# Mutating a helical minibinder against the exonuclease VII small subunit

The starting design was a 93-residue minibinder that laid its second and third helices against the helices of the exodeoxyribonuclease VII small subunit from Bacteroidales. All structures and outcomes here are model predictions, plausible but untested by experiment.

Target sequence: MPRKNNAKNYEEAIAALQEILKQVENNELGIDQLAEKLKEAKTLIAYCKEKLYHTDEEIRKILDSEEK

Starting binder sequence: MSILKKIEKKLESNEDVEEERIRYIKADIKAAKQFISLLEELIEDLKEILESSAQPGSPAGRKQKEILERFQKLYKTWLENVEELEKLLKALQ

In silico complex, binder last:
């Protein structure tokens, strides 16, 4: 299968976040490098939140139509 | 693993100058506080993600919960590290 763009897939973003977590936990980076890694993690989390918002909106539409 | 050991190594290599020791500790505290602030934001965002869409027991849900718990543990560890650095700084001043 062709690969999607960087962190486009929710699962890929979670895996990337897990890798950053491992690097930060390992404690081999300087404190300033650790901050940079967390900024990368914030970007991944923002992506995940956007994907969840779109999915949640689709589910809400379904639930609203059933209520009628 | 020991953030304090890394800091202690740095201090040993610059022990010739007391001012240099204090400068390194202050810089480390500042950077550590920035790191802690980012961790707080991350943890809050992860809690929101987990509550919004994670299904307990699904592979995605278990992975998200694990990531959150590890970031929370890391946050607690770094709070303790900063507290120790601040005690060290106070002792040197």

On binder helix 2, F35, L38, L39, L42, L46 and I49 covered a largely hydrophobic stretch of the target that included L34, L38, I45 and L52. Beside them, binder E41, D45 and E48 formed salt bridges with target K42 and K49. Helix 3 placed I67, R70, F71 and L74 along the target's L17, L21 and V24.

Each candidate was compared with the template, meaning the best design so far. Mutations always refer to the binder.

## The ends of the helix 2 contact and the N-terminus

The first candidate carried D45E, lengthening an aspartate that packed against target I45 and K49 and formed a salt bridge with the lysine. The modelled interface deteriorated. Glutamate kept the bridge but lost the packing, and binder S53 and R70 lost packing elsewhere. The shorter acid probably fitted this spacing better.

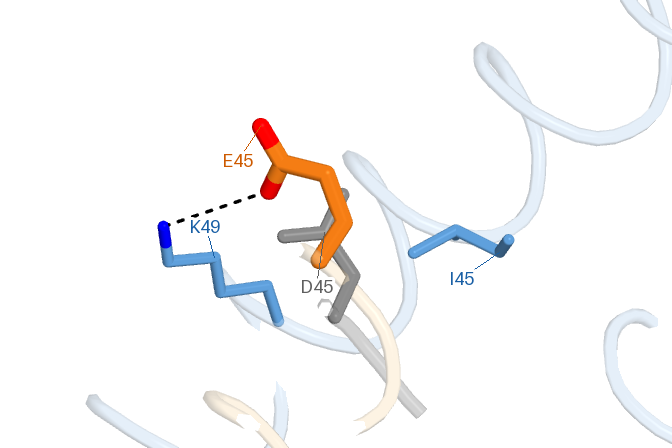
D45E beside target I45 and K49, with the old side chain in gray, the new one in orange and target residues in blue. Only one of the repeated predictions is pictured each time, with dashes for its possible hydrogen bonds; the discussion ignores those that don't recur across predictions.

A31R replaced an alanine that rested on target I31, and was predicted to be neutral. The arginine kept that contact and added a salt bridge to target D32, while binder S53 came away from target L52. An exposed ion pair may gain little over interacting with water.

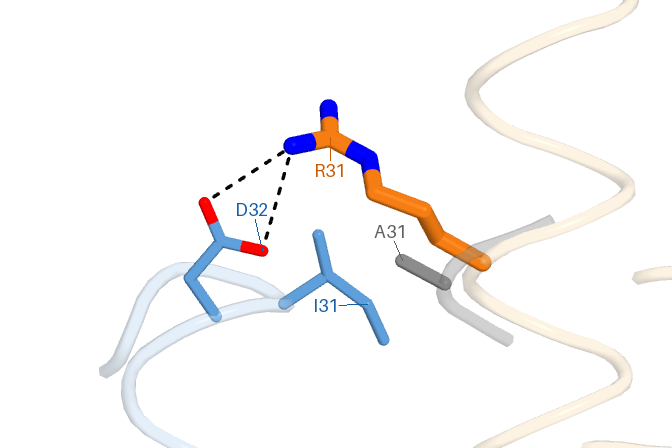
A31R with target I31 and D32.

S2E altered a helix 1 serine that had no steady contact with the target. The modelled interface was essentially unchanged, and the glutamate found no partner either.

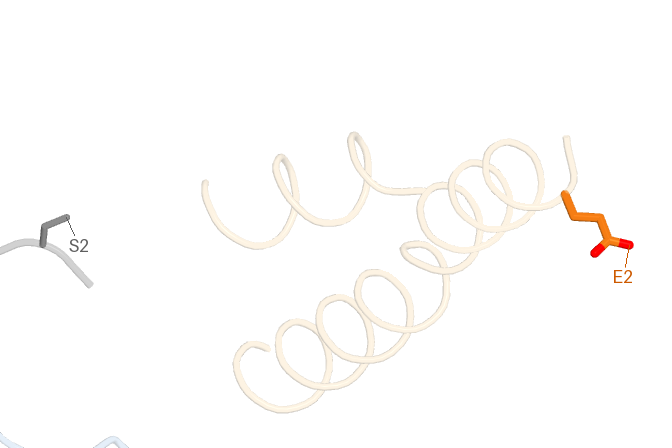
S2E, with the old binder laid onto the new pose and no target residue near enough to draw.

## Helices 2 and 3 around target L21 and L38

The next candidate combined D28Q, L38K and I67T. D28 had only grazed target I31, L38 had packed against target A35, L38 and K42, and I67 against target L17, Q18 and L21. Together they were predicted to be deleterious. Q28 settled onto target I31 and T67 hydrogen-bonded to target Q18, but K38 hardly reached the target. Lost hydrophobic packing at two sites plausibly outweighed the gains.

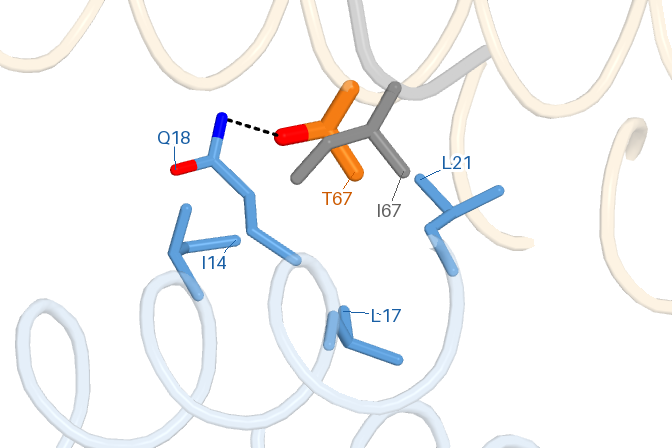
I67T with target I14, L17, Q18 and L21.

I67L changed only the branching of the residue that lay on target L17, Q18 and L21. The modelled interface got worse. Leucine contacted target I14 and Q18 instead, leaving both target leucines, which suggests that shape mattered here as well as hydrophobicity.

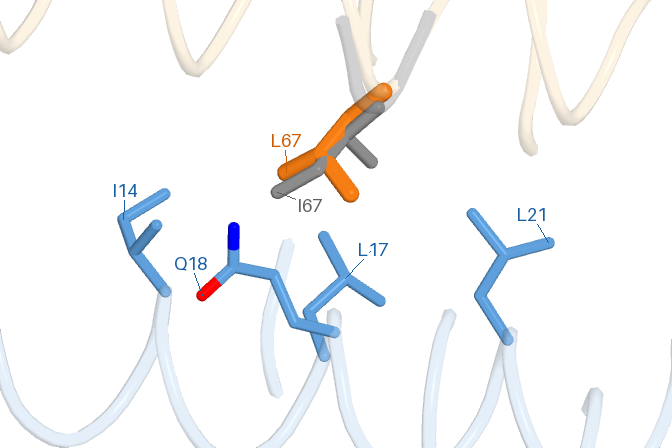
I67L with target I14, L17, Q18 and L21.

L39R, R70G and L74P came together. L39 had touched target L38, R70 had lain across target L21 and paired with E25, and L74 had covered target V24. The modelled interface deteriorated sharply, and the binder could no longer be placed reliably. A charge at a hydrophobic contact, a deleted salt bridge and two helix-destabilizing residues could all have contributed.

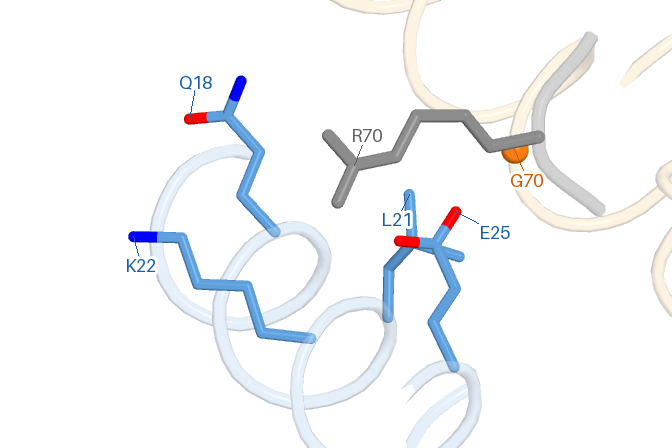
R70G with target Q18, L21, K22 and E25.

R70K kept the positive charge of the arginine that packed on target L21 and E25 and bridged to the latter. It was predicted to be deleterious. Lysine still lay on target L21 but lost E25, probably because it lacks arginine's reach and broad hydrogen-bonding group. The starting design remained the template.

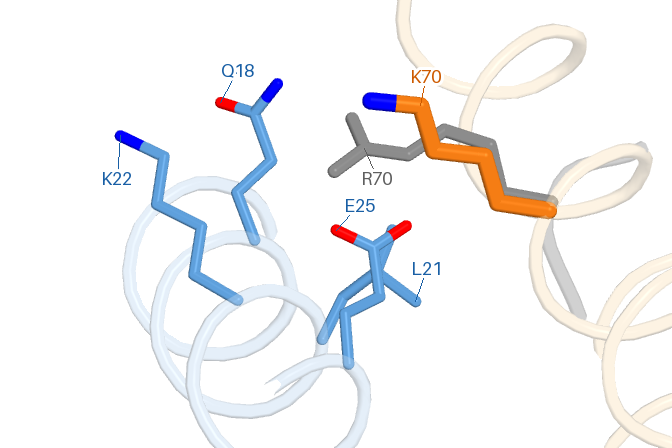
R70K with target Q18, L21, K22 and E25.

## Position 6 on helix 1

K6Y replaced a lysine that just brushed target L29. The modelled interface neither improved nor deteriorated, and the tyrosine made no lasting contact.

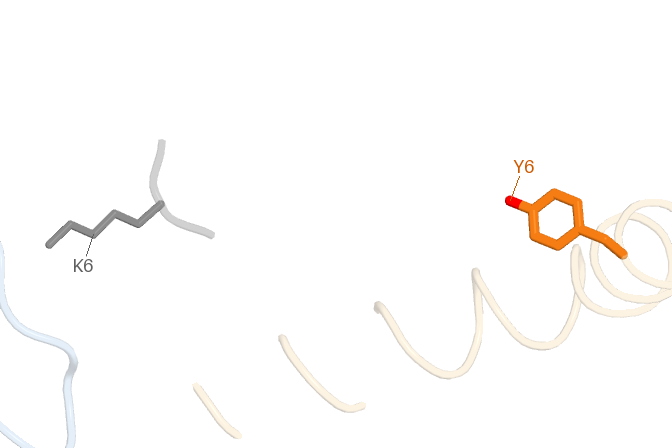
K6Y, with the old binder laid onto the new pose and no target residue close enough to show.

K6N put a small polar residue at the same marginal contact, and was also predicted to be neutral. Asparagine did not engage the target, so position 6 seemed to contribute little.

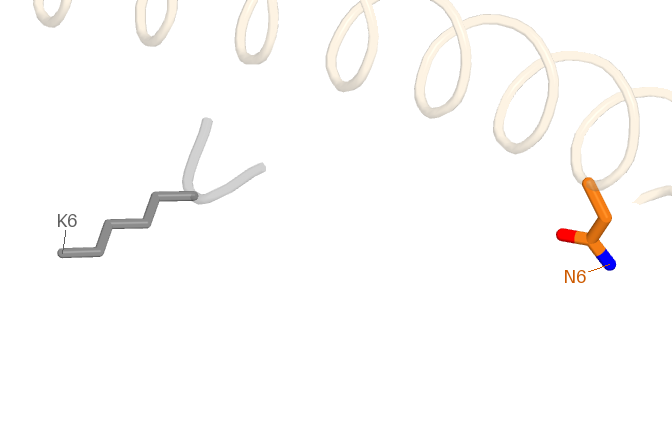
K6N, with the old binder laid onto the new pose and no target residue within drawing range.

## The central helices and the patch around target I31

A31Y, L39M and D45R changed three helix 2 residues, which had contacted target I31, target L38 and the target's I45 and K49, respectively. The combination was predicted to be strongly deleterious, leaving no trustworthy binding pose. The charge reversal facing target K49 was an obvious suspect, although none of the three was tested alone.

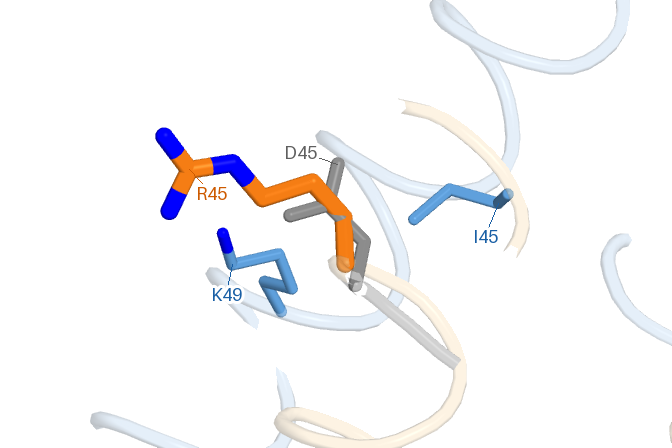
D45R with target I45 and K49, the variant laid onto the earlier design's pose.

F71Y added a hydroxyl to a ring that packed against target L17 and L21. The modelled interface deteriorated. Tyrosine stayed on target L21 and hydrogen-bonded to the backbone of target L17, but binder S53, I67 and R70 each lost a packing contact. Accommodating the hydroxyl probably disturbed the surrounding fit.

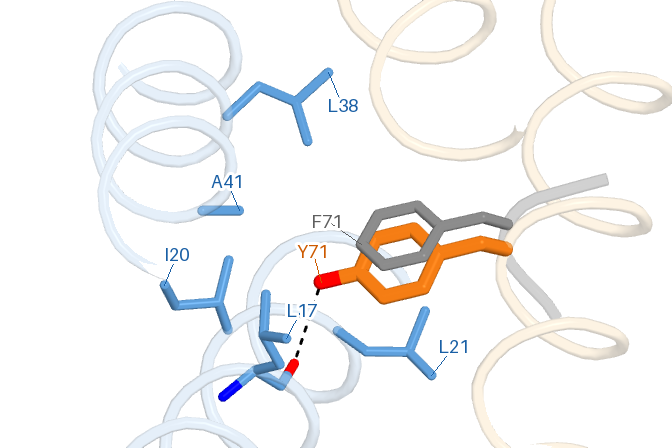
F71Y among target L17, I20, L21, L38 and A41.

I3Y enlarged a helix 1 residue with no steady target contact. It was predicted to be beneficial, and this candidate became the template. The tyrosine only skimmed target N27 and I31, too little to explain the gain convincingly.

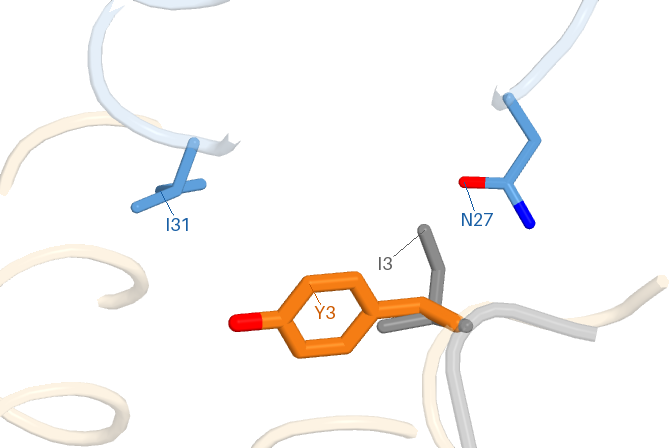
I3Y with target N27 and I31.

D45S, L46K and R70M were then made together. D45 and R70 had formed salt bridges with target K49 and E25, while L46 had packed against target I45. The modelled interface deteriorated severely, with no dependable placement of the binder. Removing two ion pairs while putting a charge against a hydrophobic residue was probably too much, though the blame could not be divided.

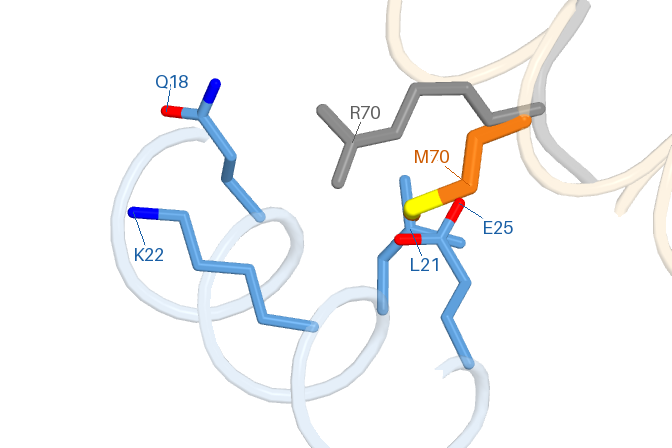
R70M with target Q18, L21, K22 and E25, the variant laid onto the earlier design's pose.

L39Y put an aromatic ring in place of a leucine that contacted target L38. The modelled interface improved, and the mutation joined I3Y in the template. Y39 still packed on target L38, while binder F35 gained target A35 and binder L74 gained target E25. Binder A31 lost target I31, and binder L38 lost target A35 and K39. The larger ring may have reseated the helices favorably, but this mixed exchange did not establish why.

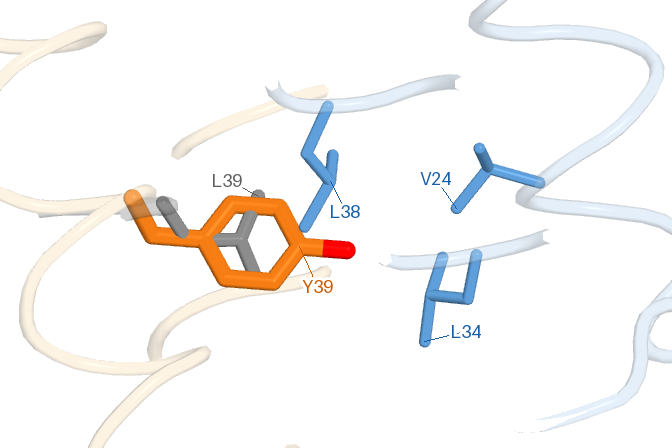
L39Y with target V24, L34 and L38.

S2T, Y3F and L4M altered three N-terminal residues, none of which held a steady target contact in this template. The set was predicted to be neutral. The replacements made no contacts either, and the hydroxyl at position 3 appeared dispensable.

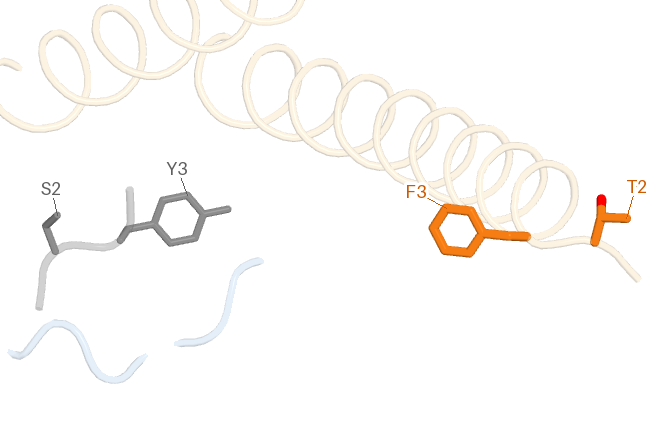
Y3F and S2T, with the old binder laid onto the new pose and no target residue near enough to draw.

Q34N shortened a helix 2 glutamine that had no regular partner on the target. The modelled interface stayed about the same. Asparagine also lacked a partner, and a contact gained between binder K63 and target Q18 brought no evident benefit.

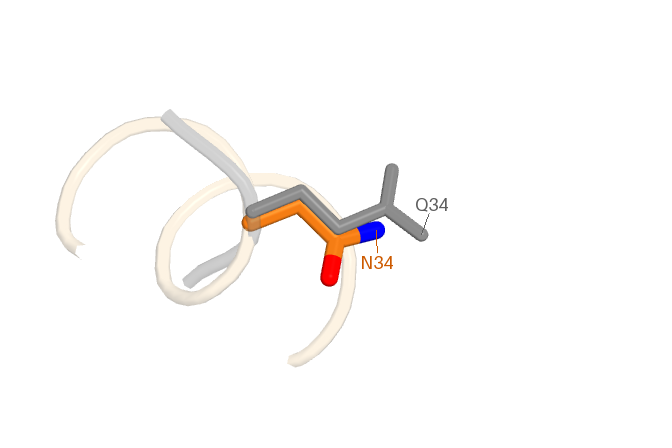
Q34N, with no target residue close enough to show.

## The region around target Y10 and L52, and the N-terminus

I49V, Q64M and K73R formed the next candidate. In the template, I49 packed against target K49 and L52, Q64 hydrogen-bonded to target Y10, and K73 had no steady contact. The trio was predicted to be beneficial and was carried forward.

V49 kept both contacts and added target Y10 and C48. M64 exchanged the hydrogen bond for packing on target Y10, I14 and C48, while R73 remained unengaged. Binder A60 also gained target Y10, and binder I67 gained target L17. A smaller valine beside a flexible methionine probably let a hydrophobic cluster close up, though no mutation could be credited individually.

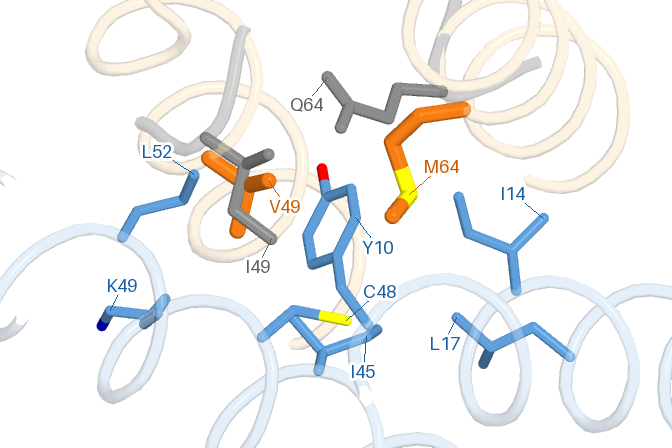
I49V and Q64M with target Y10, I14, L17, I45, C48, K49 and L52.

S52A removed the hydroxyl from a serine in light contact with target L52 and D56. It was predicted to be neutral, so the template stayed. Alanine touched the same pair just as lightly, suggesting that the hydroxyl had done little.

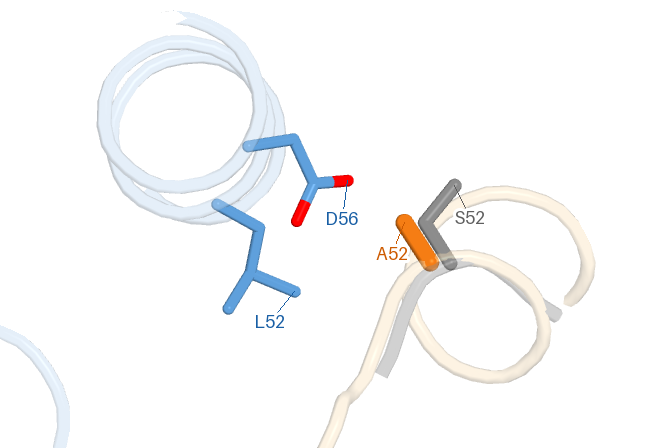
S52A with target L52 and D56.

S2T, Y3F and K9F changed three helix 1 residues without steady target contacts. There was no appreciable change in the modelled interface, and the mutations were not kept. T2 hydrogen-bonded to target N27 and F3 packed on target I31, while F9 stayed clear. These peripheral contacts may have been too exposed to add much.

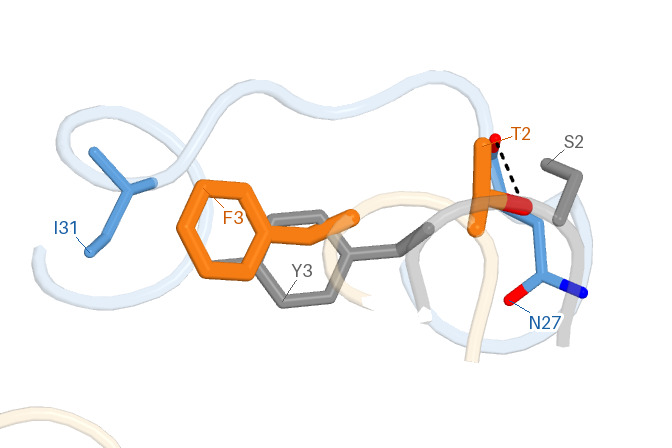
S2T and Y3F with target N27 and I31.

## What this target wants from a binder

The best design carried I3Y, L39Y, I49V, Q64M and K73R. Its interface was modelled with confidence and was predicted to be far better than the starting one.

Best binder sequence: MSYLKKIEKKLESNEDVEEERIRYIKADIKAAKQFISLYEELIEDLKEVLESSAQPGSPAGRKMKEILERFQRLYKTWLENVEELEKLLKALQ

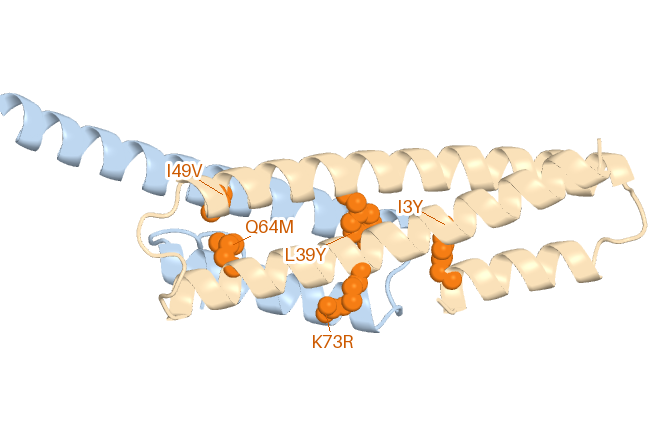
The final complex, with the target in pale blue, the binder in pale orange and side chains that differ from the start as orange spheres.

The predictions favor continuous nonpolar cover from two helices. On binder helix 2, F35, L38, Y39 and L42 surrounded target L38, and L42 and L46 covered target I45. On helix 3, I67 and F71 met target L21, while L74 and W78 covered target V24 and L34. Among single substitutions, tyrosine was preferred to leucine at 39, isoleucine to leucine at 67, and phenylalanine to tyrosine at 71. Around target Y10, I14 and C48, the model favored a design pairing a small hydrophobic residue at 49 with a long, flexible one at 64.

Along the border, the predictions favor complementary charges of the right length: aspartate at binder 45 for target K49, and arginine at 70 for target E25. Binder E41 and E48 also kept their salt bridges to target K42 and K49, but were never varied. Helix 1 was mostly tolerant, with an unexplained preference for tyrosine over isoleucine at 3.

The predictions argue against giving up central packing for a hydrogen bond. On the weaker evidence of combined mutations, they also discourage charges at binder 38, 39 or 46, a positive residue facing target K49, and glycine or proline in the contacting stretch of helix 3.